The target is a STAS domain-containing protein from Enterobacterales, possibly a single domain of it: MSDQLRWELKAEQLCLIGELERETLLPLWQQRELVMERVESIDVSALERVDSGGLALLVHLRQIAIRHGRKPRFTGINDKLNSLIALYNLQKIISSSD

The starting binder is a nanobody, numbered sequentially along its chain: QVQLVESGGGSVQAGGSLRLSCAASGVTSSIRAMGWFRQAPGKQREFVAAIRIGSGSTYYADSVKGRFTITRDNAKNTMYLQMDSLKPEDTAVYYCNALTEDGSGRLDVYWGQGTQVTVSS

Predicted structure:
Amino acid sequence: MSDQLRWELKAEQLCLIGELERETLLPLWQQRELVMERVESIDVSALERVDSGGLALLVHLRQIAIRHGRKPRFTGINDKLNSLIALYNLQKIISSSD
Amino acid sequence: QVQLVESGGGSVQAGGSLRLSCAASGVTSSIRAMGWFRQAPGKQREFVAAIRIGSGSTYYADSVKGRFTITRDNAKNTMYLQMDSLKPEDTAVYYCNALTEDGSGRLDVYWGQGTQVTVSS
């Protein structure tokens, strides 16, 4: 099933699980302000697929955290996701070292 | 599906040049970007350069800016990496990849098998 995105909020870490694509992202998008209220880091290690809509959502989640005075880190970026981030010229935005 | 074949690797003295090629075949009309990554022994694979299909926009890792140039021959579906002023720290297996988007918008990344570049001091 290609329509599954789940997330878990463990303390100040948001864990994203499954497929983060334009067909699956709407529930998280609709709740993004509430979900990101206290998030310090975003763990993407359990994402299986990401499309361009999913990458845009990650950028938006980062911006929400910045509005709350934070600079969240992305953790668990695998080789495939790293190549997508690089090929979209987003390495300065979606980074594990900020 | 897309298949990628790298060529042009080899050994060179520091300060020398090499030109890598990456030929794409298969459903090449689905390709939206192509790039080069490299992996030295014991290290994670790292980004080197990329080119967007259509716009032709290019991006480079800071460590290679001014020394490496990525280009693409639209007619041949072949991407090149011109590597000048090579340093021993450029020694790695170089992989090309391609970002594809199918008719439903699904993104995939395809990799070549890699080509060894060795730079001797």

Every effect comes from comparing the scores of predicted interfaces, so structures and outcomes alike are computed rather than measured.

Step 1 makes two edits to the binder, arginine 52 to valine in CDR2 and asparagine 97 to aspartate in CDR3. The starting design cannot be placed reliably on the target, so neither old residue has known contacts. The variant is inferior by the score. Its placement is also uncertain, leaving no contacts to explain the decline.

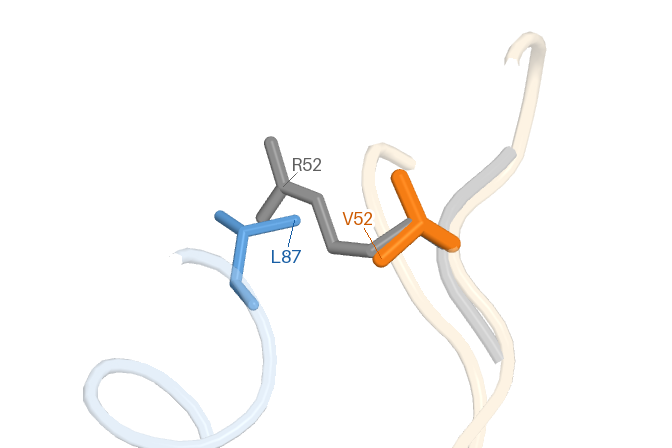
Arginine 52 to valine near target Leu87, with the old binder laid onto the new pose, the old side chain gray, the new one orange and target residues blue. Only one of the repeated predictions is pictured each time, with dashes for its possible hydrogen bonds; the discussion ignores those that don't recur across predictions.

Step 2 changes arginine 106 to glycine and aspartate 108 to glycine, removing two charged CDR3 side chains whose partners are unknown. This pair is also inferior by the score, and no dependable pose emerges to show why.

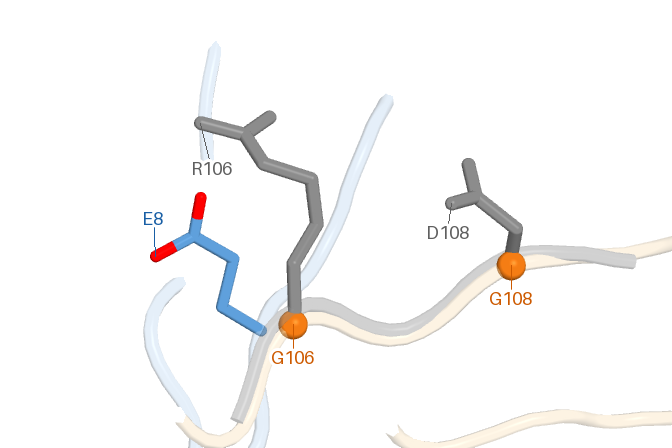
Arginine 106 to glycine and aspartate 108 to glycine, with target Glu8 and the old binder overlaid on the new pose.

Step 3 tries alanine 33 to valine in CDR1 and glutamate 101 to isoleucine in CDR3, again without known contacts. By the score, the result is inferior. The added hydrophobic bulk does not settle the binder on a site, and the starting sequence remains the working design.

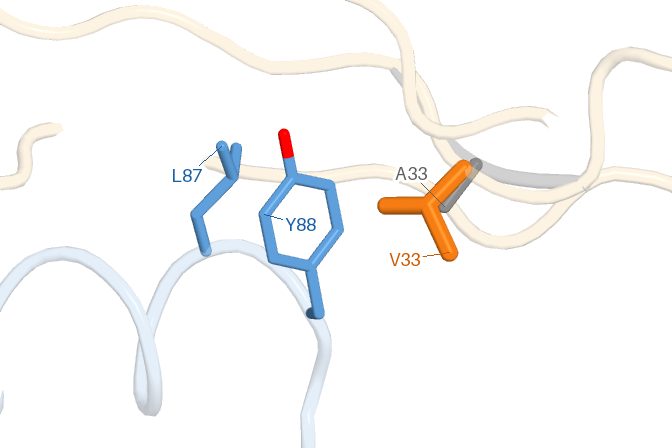
Alanine 33 to valine near target Leu87 and Tyr88, with the old binder superimposed on the new pose.

Step 4 changes arginine 106 to histidine and leucine 107 to glutamate, at CDR3 positions with no established partners. The variant is superior by the score and becomes the working design. It now has a defined pose, in which the backbone of Glu107 hydrogen bonds to target Arg49. Glu107 also lies against target Asp51 and Ser52, and hydrogen bonds to Tyr88 and to both the backbone and side chain of Ser52. His106 finds no stable partner. The glutamate, a good hydrogen bond acceptor, probably anchors the loop, although removing the arginine may also contribute.

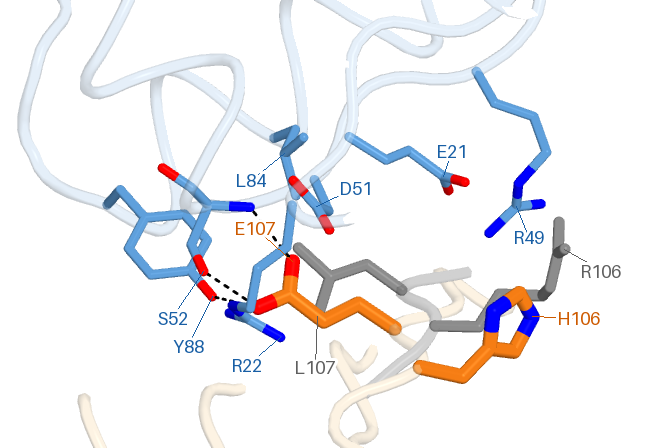
Leucine 107 to glutamate and arginine 106 to histidine, with target Arg49, Asp51, Ser52 and Tyr88.

Step 5 combines arginine 32 to glutamate in CDR1 with leucine 99 to tryptophan in CDR3. Arg32 has no consistent contact, while Leu99 rests on target Leu84 and Tyr88. The score is essentially unchanged, and neither edit is kept. Trp99 meets target Lys80 and Leu84, and binder Val109 reaches Lys80, but Glu107 loses its hydrogen bond to target Tyr88. Glu32 remains unengaged. The gains and losses may cancel.

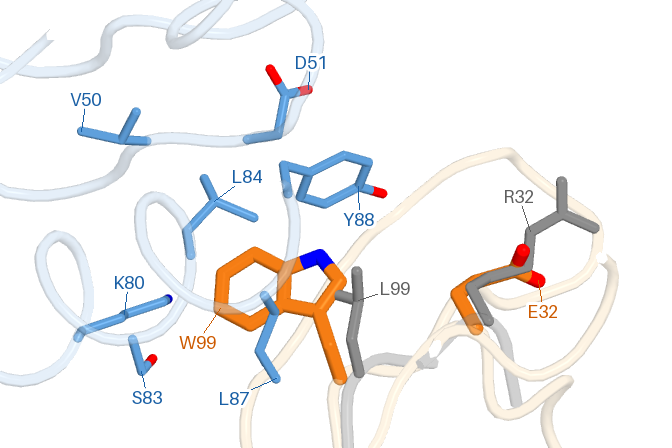
Leucine 99 to tryptophan and arginine 32 to glutamate, with target Lys80, Leu84 and Tyr88.

Step 6 changes tyrosine 59 to asparagine in CDR2, where the ring leans on target Asn89. This edit proves superior by the score and joins the working design. Asn59 keeps that contact and adds a hydrogen bond to the backbone of target Ala86, while binder Ala50 now meets target Leu87. In this background, the shorter polar side chain may let CDR2 sit closer to the target helix.

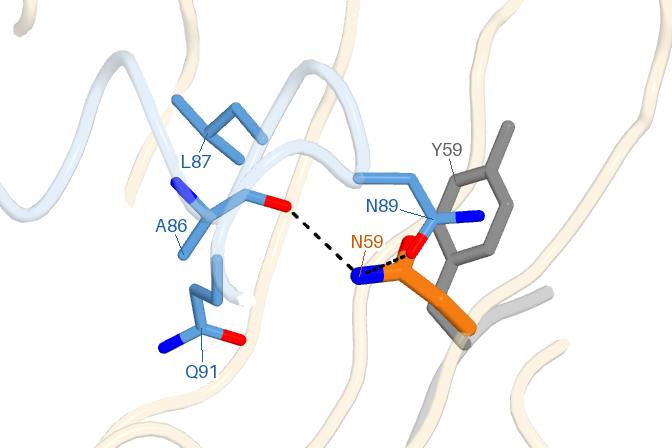
Tyrosine 59 to asparagine beside target Ala86, Leu87, Asn89 and Gln91.

Step 7 makes three edits: arginine 32 to glutamate, arginine 52 to leucine and leucine 99 to tryptophan. Arg32 now grazes target Tyr88, Arg52 hydrogen bonds to the backbone of target Leu87, and Leu99 covers target Leu84 and Tyr88. The combination is far inferior by the score, and the pose becomes unreliable. A leucine side chain cannot donate the arginine's hydrogen bond, which is one possible cause among the three edits.

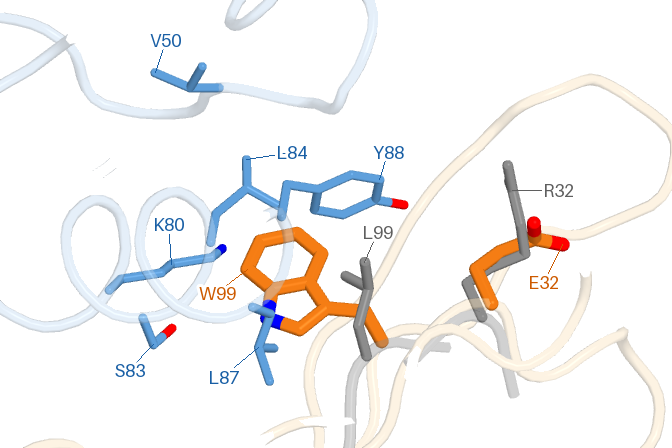
Leucine 99 to tryptophan and arginine 32 to glutamate, with target Ser83, Leu84, Leu87 and Tyr88.

Step 8 applies only arginine 32 to glutamate and leucine 99 to tryptophan, replacing the same neighbors of target Leu84 and Tyr88. It comes out inferior by the score, though a pose survives. Trp99 contacts target Leu84 and Leu87, and Glu32 has no regular partner. Binder Arg45 gains a salt bridge to target Asp79, but Ala50 leaves target Leu87 and Glu107 sits near the like charge of target Asp51. The milder decline suggests that replacing Arg52 does additional harm in step 7.

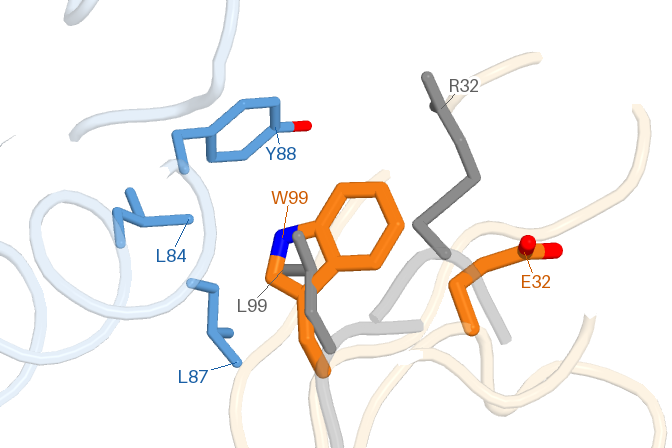
Leucine 99 to tryptophan and arginine 32 to glutamate near target Leu84, Leu87 and Tyr88.

Step 9 changes glycine 35 to serine, at a CDR1 position that only brushes target Leu87. By the score, this small edit is far inferior, and the binder can no longer be placed with confidence. There may be no room for a side chain here, or the fold may need glycine's backbone freedom.

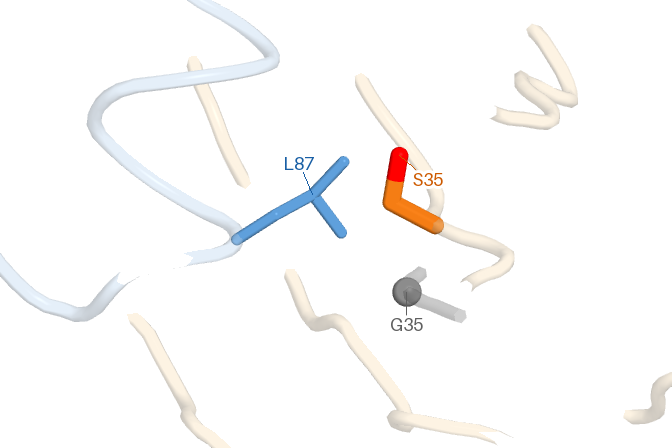
Glycine 35 to serine beside target Leu87.

Step 10 changes valine 109 to alanine in CDR3, where the valine makes marginal contact with target Ser83. The variant is far inferior by the score and lacks a trustworthy pose. So light a contact does not explain the drop; perhaps the branched side chain supports the shape of CDR3.

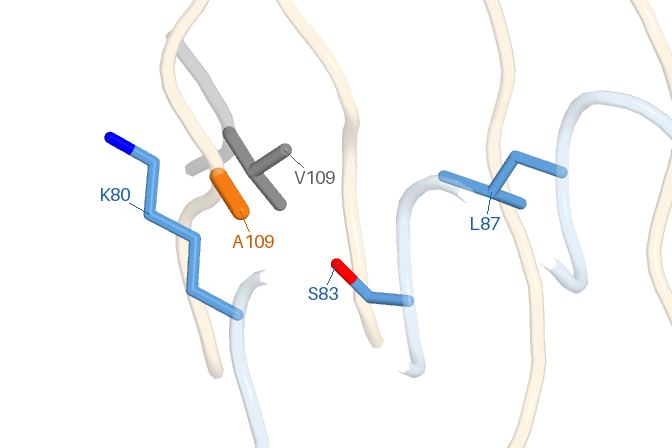
Valine 109 to alanine near target Lys80, Ser83 and Leu87.

Step 11 pairs arginine 32 to glutamate with valine 109 to alanine. The old residues skim target Tyr88 and Ser83, respectively. Again the outcome is far inferior by the score, with no settled pose. Step 10 shows that the valine edit alone is enough for such a loss.

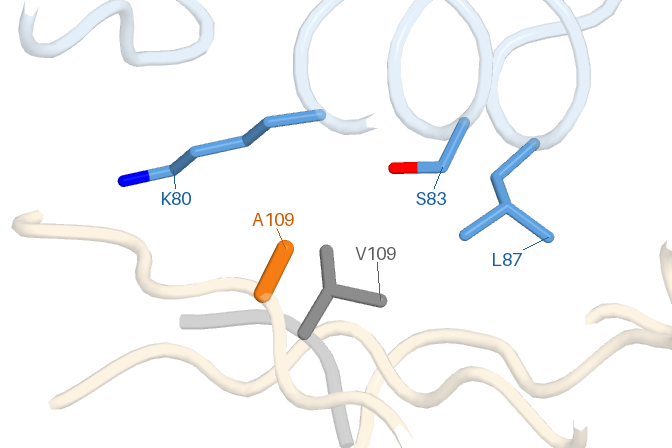
Valine 109 to alanine, shown with target Lys80, Ser83 and Leu87.

Step 12 isolates arginine 32 to glutamate, at the edge of target Tyr88. Alone, the edit is inferior by the score. Glu32 makes no lasting contact, binder Arg52 gains one with Tyr88, and Leu99 loses target Leu84. The charge reversal may shift nearby packing, though its cost seems to depend on context, since step 5 includes it without a net loss.

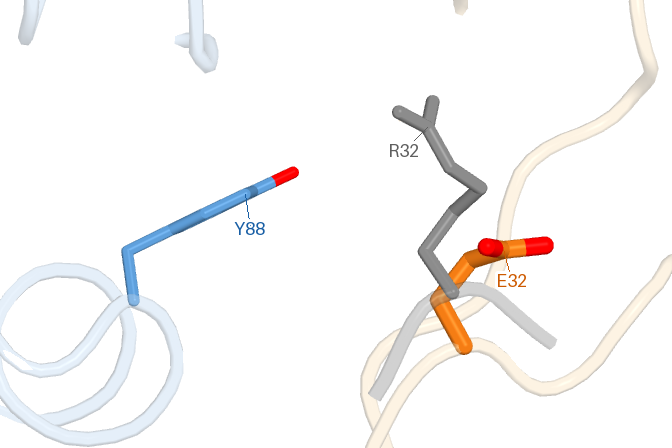
Arginine 32 to glutamate beside target Tyr88.

Step 13 changes leucine 99 to threonine and aspartate 108 to asparagine. Leu99 sits against target Leu84 and Tyr88, and Asp108 forms a salt bridge with target Arg49. The pair is far inferior by the score, and its position on the target is unresolved. Losing hydrophobic surface and a charge pair together plausibly unseats CDR3, but the share of each edit is unknown.

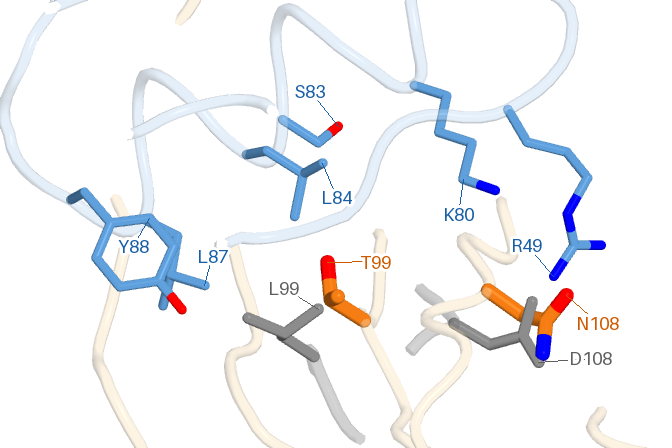
Leucine 99 to threonine and aspartate 108 to asparagine, with target Arg49, Leu84 and Tyr88.

Step 14 tries arginine 32 to leucine and leucine 99 to alanine. Arg32 only just reaches target Tyr88, while Leu99 contacts both that ring and target Leu84. The result is superior by the score, and both edits enter the working design. Leu32 still grazes Tyr88, and Ala99 and Arg52 lie against it. However, binder Ala33 loses target Leu87, and Glu107 comes near the negative charge of target Asp51. These mixed contacts do not clearly explain the gain, though the fit around Tyr88 may improve.

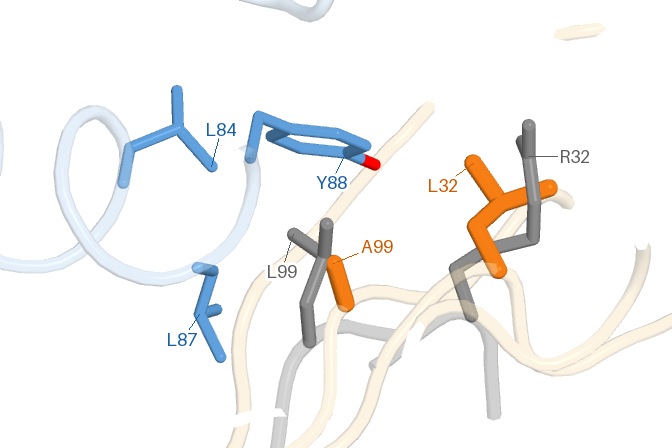
Leucine 99 to alanine and arginine 32 to leucine, with target Leu84, Leu87 and Tyr88.

Step 15 changes alanine 33 to glycine, asparagine 97 to phenylalanine and alanine 99 to tryptophan. Both alanines touch target Tyr88, and Asn97 touches target Leu87. Together the edits are superior by the score, and all are carried forward. Trp99 spans target Lys80, Leu84 and Leu87 and hydrogen bonds to Ser83. Phe97 rests on that serine, while Gly33 brushes Leu87. Binder Asn59 adds a hydrogen bond to target Gln91, Phe37 reaches target Asn82, and Arg52 trades its hydrogen bond to the Leu87 backbone for packing.

The aromatic rings probably cover the helix more fully. Since Trp99 brings no net gain alongside Glu32 in earlier steps, any benefit from it may depend on its neighbors, and no single edit can take the credit.

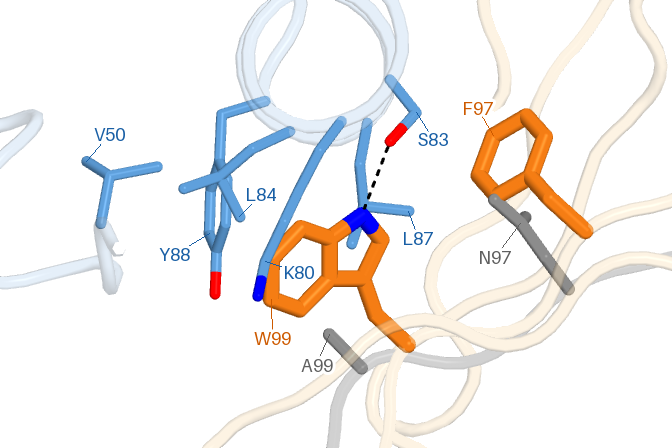
Alanine 99 to tryptophan and asparagine 97 to phenylalanine, with target Lys80, Ser83, Leu84 and Leu87.

Step 16 changes histidine 106 to tyrosine and glutamate 107 to leucine. His106 now hydrogen bonds to target Arg49. Glu107 forms a salt bridge with target Arg22, hydrogen bonds to Arg49 and Ser52, and lies against Asp51. By the score, the variant is far inferior. Tyr106 merely rests on Arg49, and Leu107 on target Asp51 and Leu84. Binder Gly105 loses its backbone hydrogen bond to Arg22, and Asp108 loses its salt bridges to target Arg49 and Lys80. New packing, including Leu32 against target Leu87 and Tyr88, apparently cannot replace this polar network.

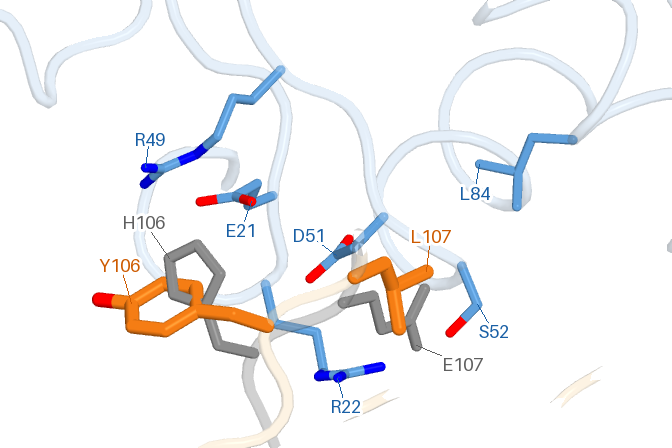
Glutamate 107 to leucine and histidine 106 to tyrosine, with target Arg22, Arg49, Asp51 and Ser52.

Step 17 returns asparagine 59 to tyrosine. The asparagine touches target Asn89 and hydrogen bonds to Gln91 and the Ala86 backbone. The score stays about level, so the working design keeps Asn59. The tyrosine lies against target Leu87 and Asn89, which may offset the lost hydrogen bonds. Asparagine's advantage in step 6 thus appears to depend on the surrounding interface.

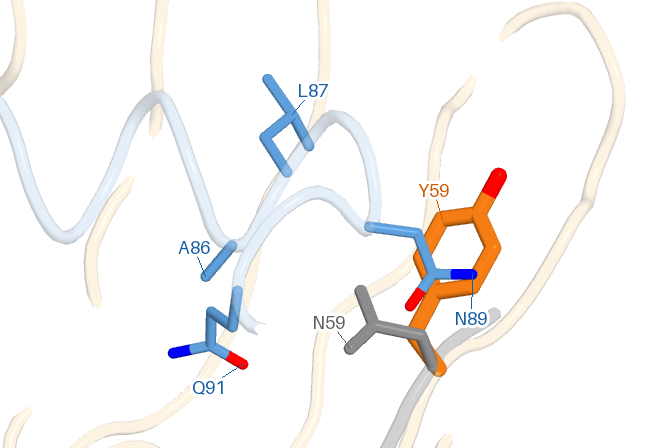
Asparagine 59 to tyrosine beside target Ala86, Leu87, Asn89 and Gln91.

The best design overall comes from step 15 and carries Leu32, Gly33, Asn59, Phe97, Trp99, His106 and Glu107. It is far superior to the start by the score, and its interface is predicted with confidence.

Its sequence is: QVQLVESGGGSVQAGGSLRLSCAASGVTSSILGMGWFRQAPGKQREFVAAIRIGSGSTNYADSVKGRFTITRDNAKNTMYLQMDSLKPEDTAVYYCFAWTEDGSGHEDVYWGQGTQVTVSS

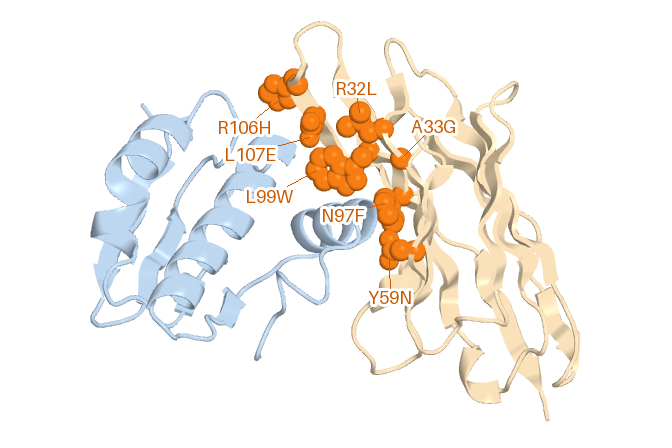
The whole final complex, with the target pale blue, the binder pale orange and side chains that differ from the start as orange spheres.

Against this target, the predictions favor a binder that serves two kinds of surface. The first is the polar patch of target Arg22, Arg49 and Ser52, with Lys80 nearby. It suits acidic side chains at binder positions 107 and 108, supported by hydrogen bonds from His106 and the Gly105 backbone.

The second is the target helix from Asp79 to Tyr88, where the predictions favor aromatic and hydrophobic cover. Binder Phe97 and Trp99, introduced together with Gly33, supply it alongside Ala50, Val109 and the framework residues Phe37, Phe47 and Trp111. Binder Arg52 lies over target Leu87 and Tyr88, and position 59 accepts either asparagine or tyrosine in the final setting.

The predictions disfavor trading the polar pair at binder positions 106 and 107 for more hydrophobic residues, placing serine at 35, or trimming Val109 to alanine. They also argue against glutamate at 32 and, on the evidence of combined edits only, against replacing Arg52 or neutralizing Asp108.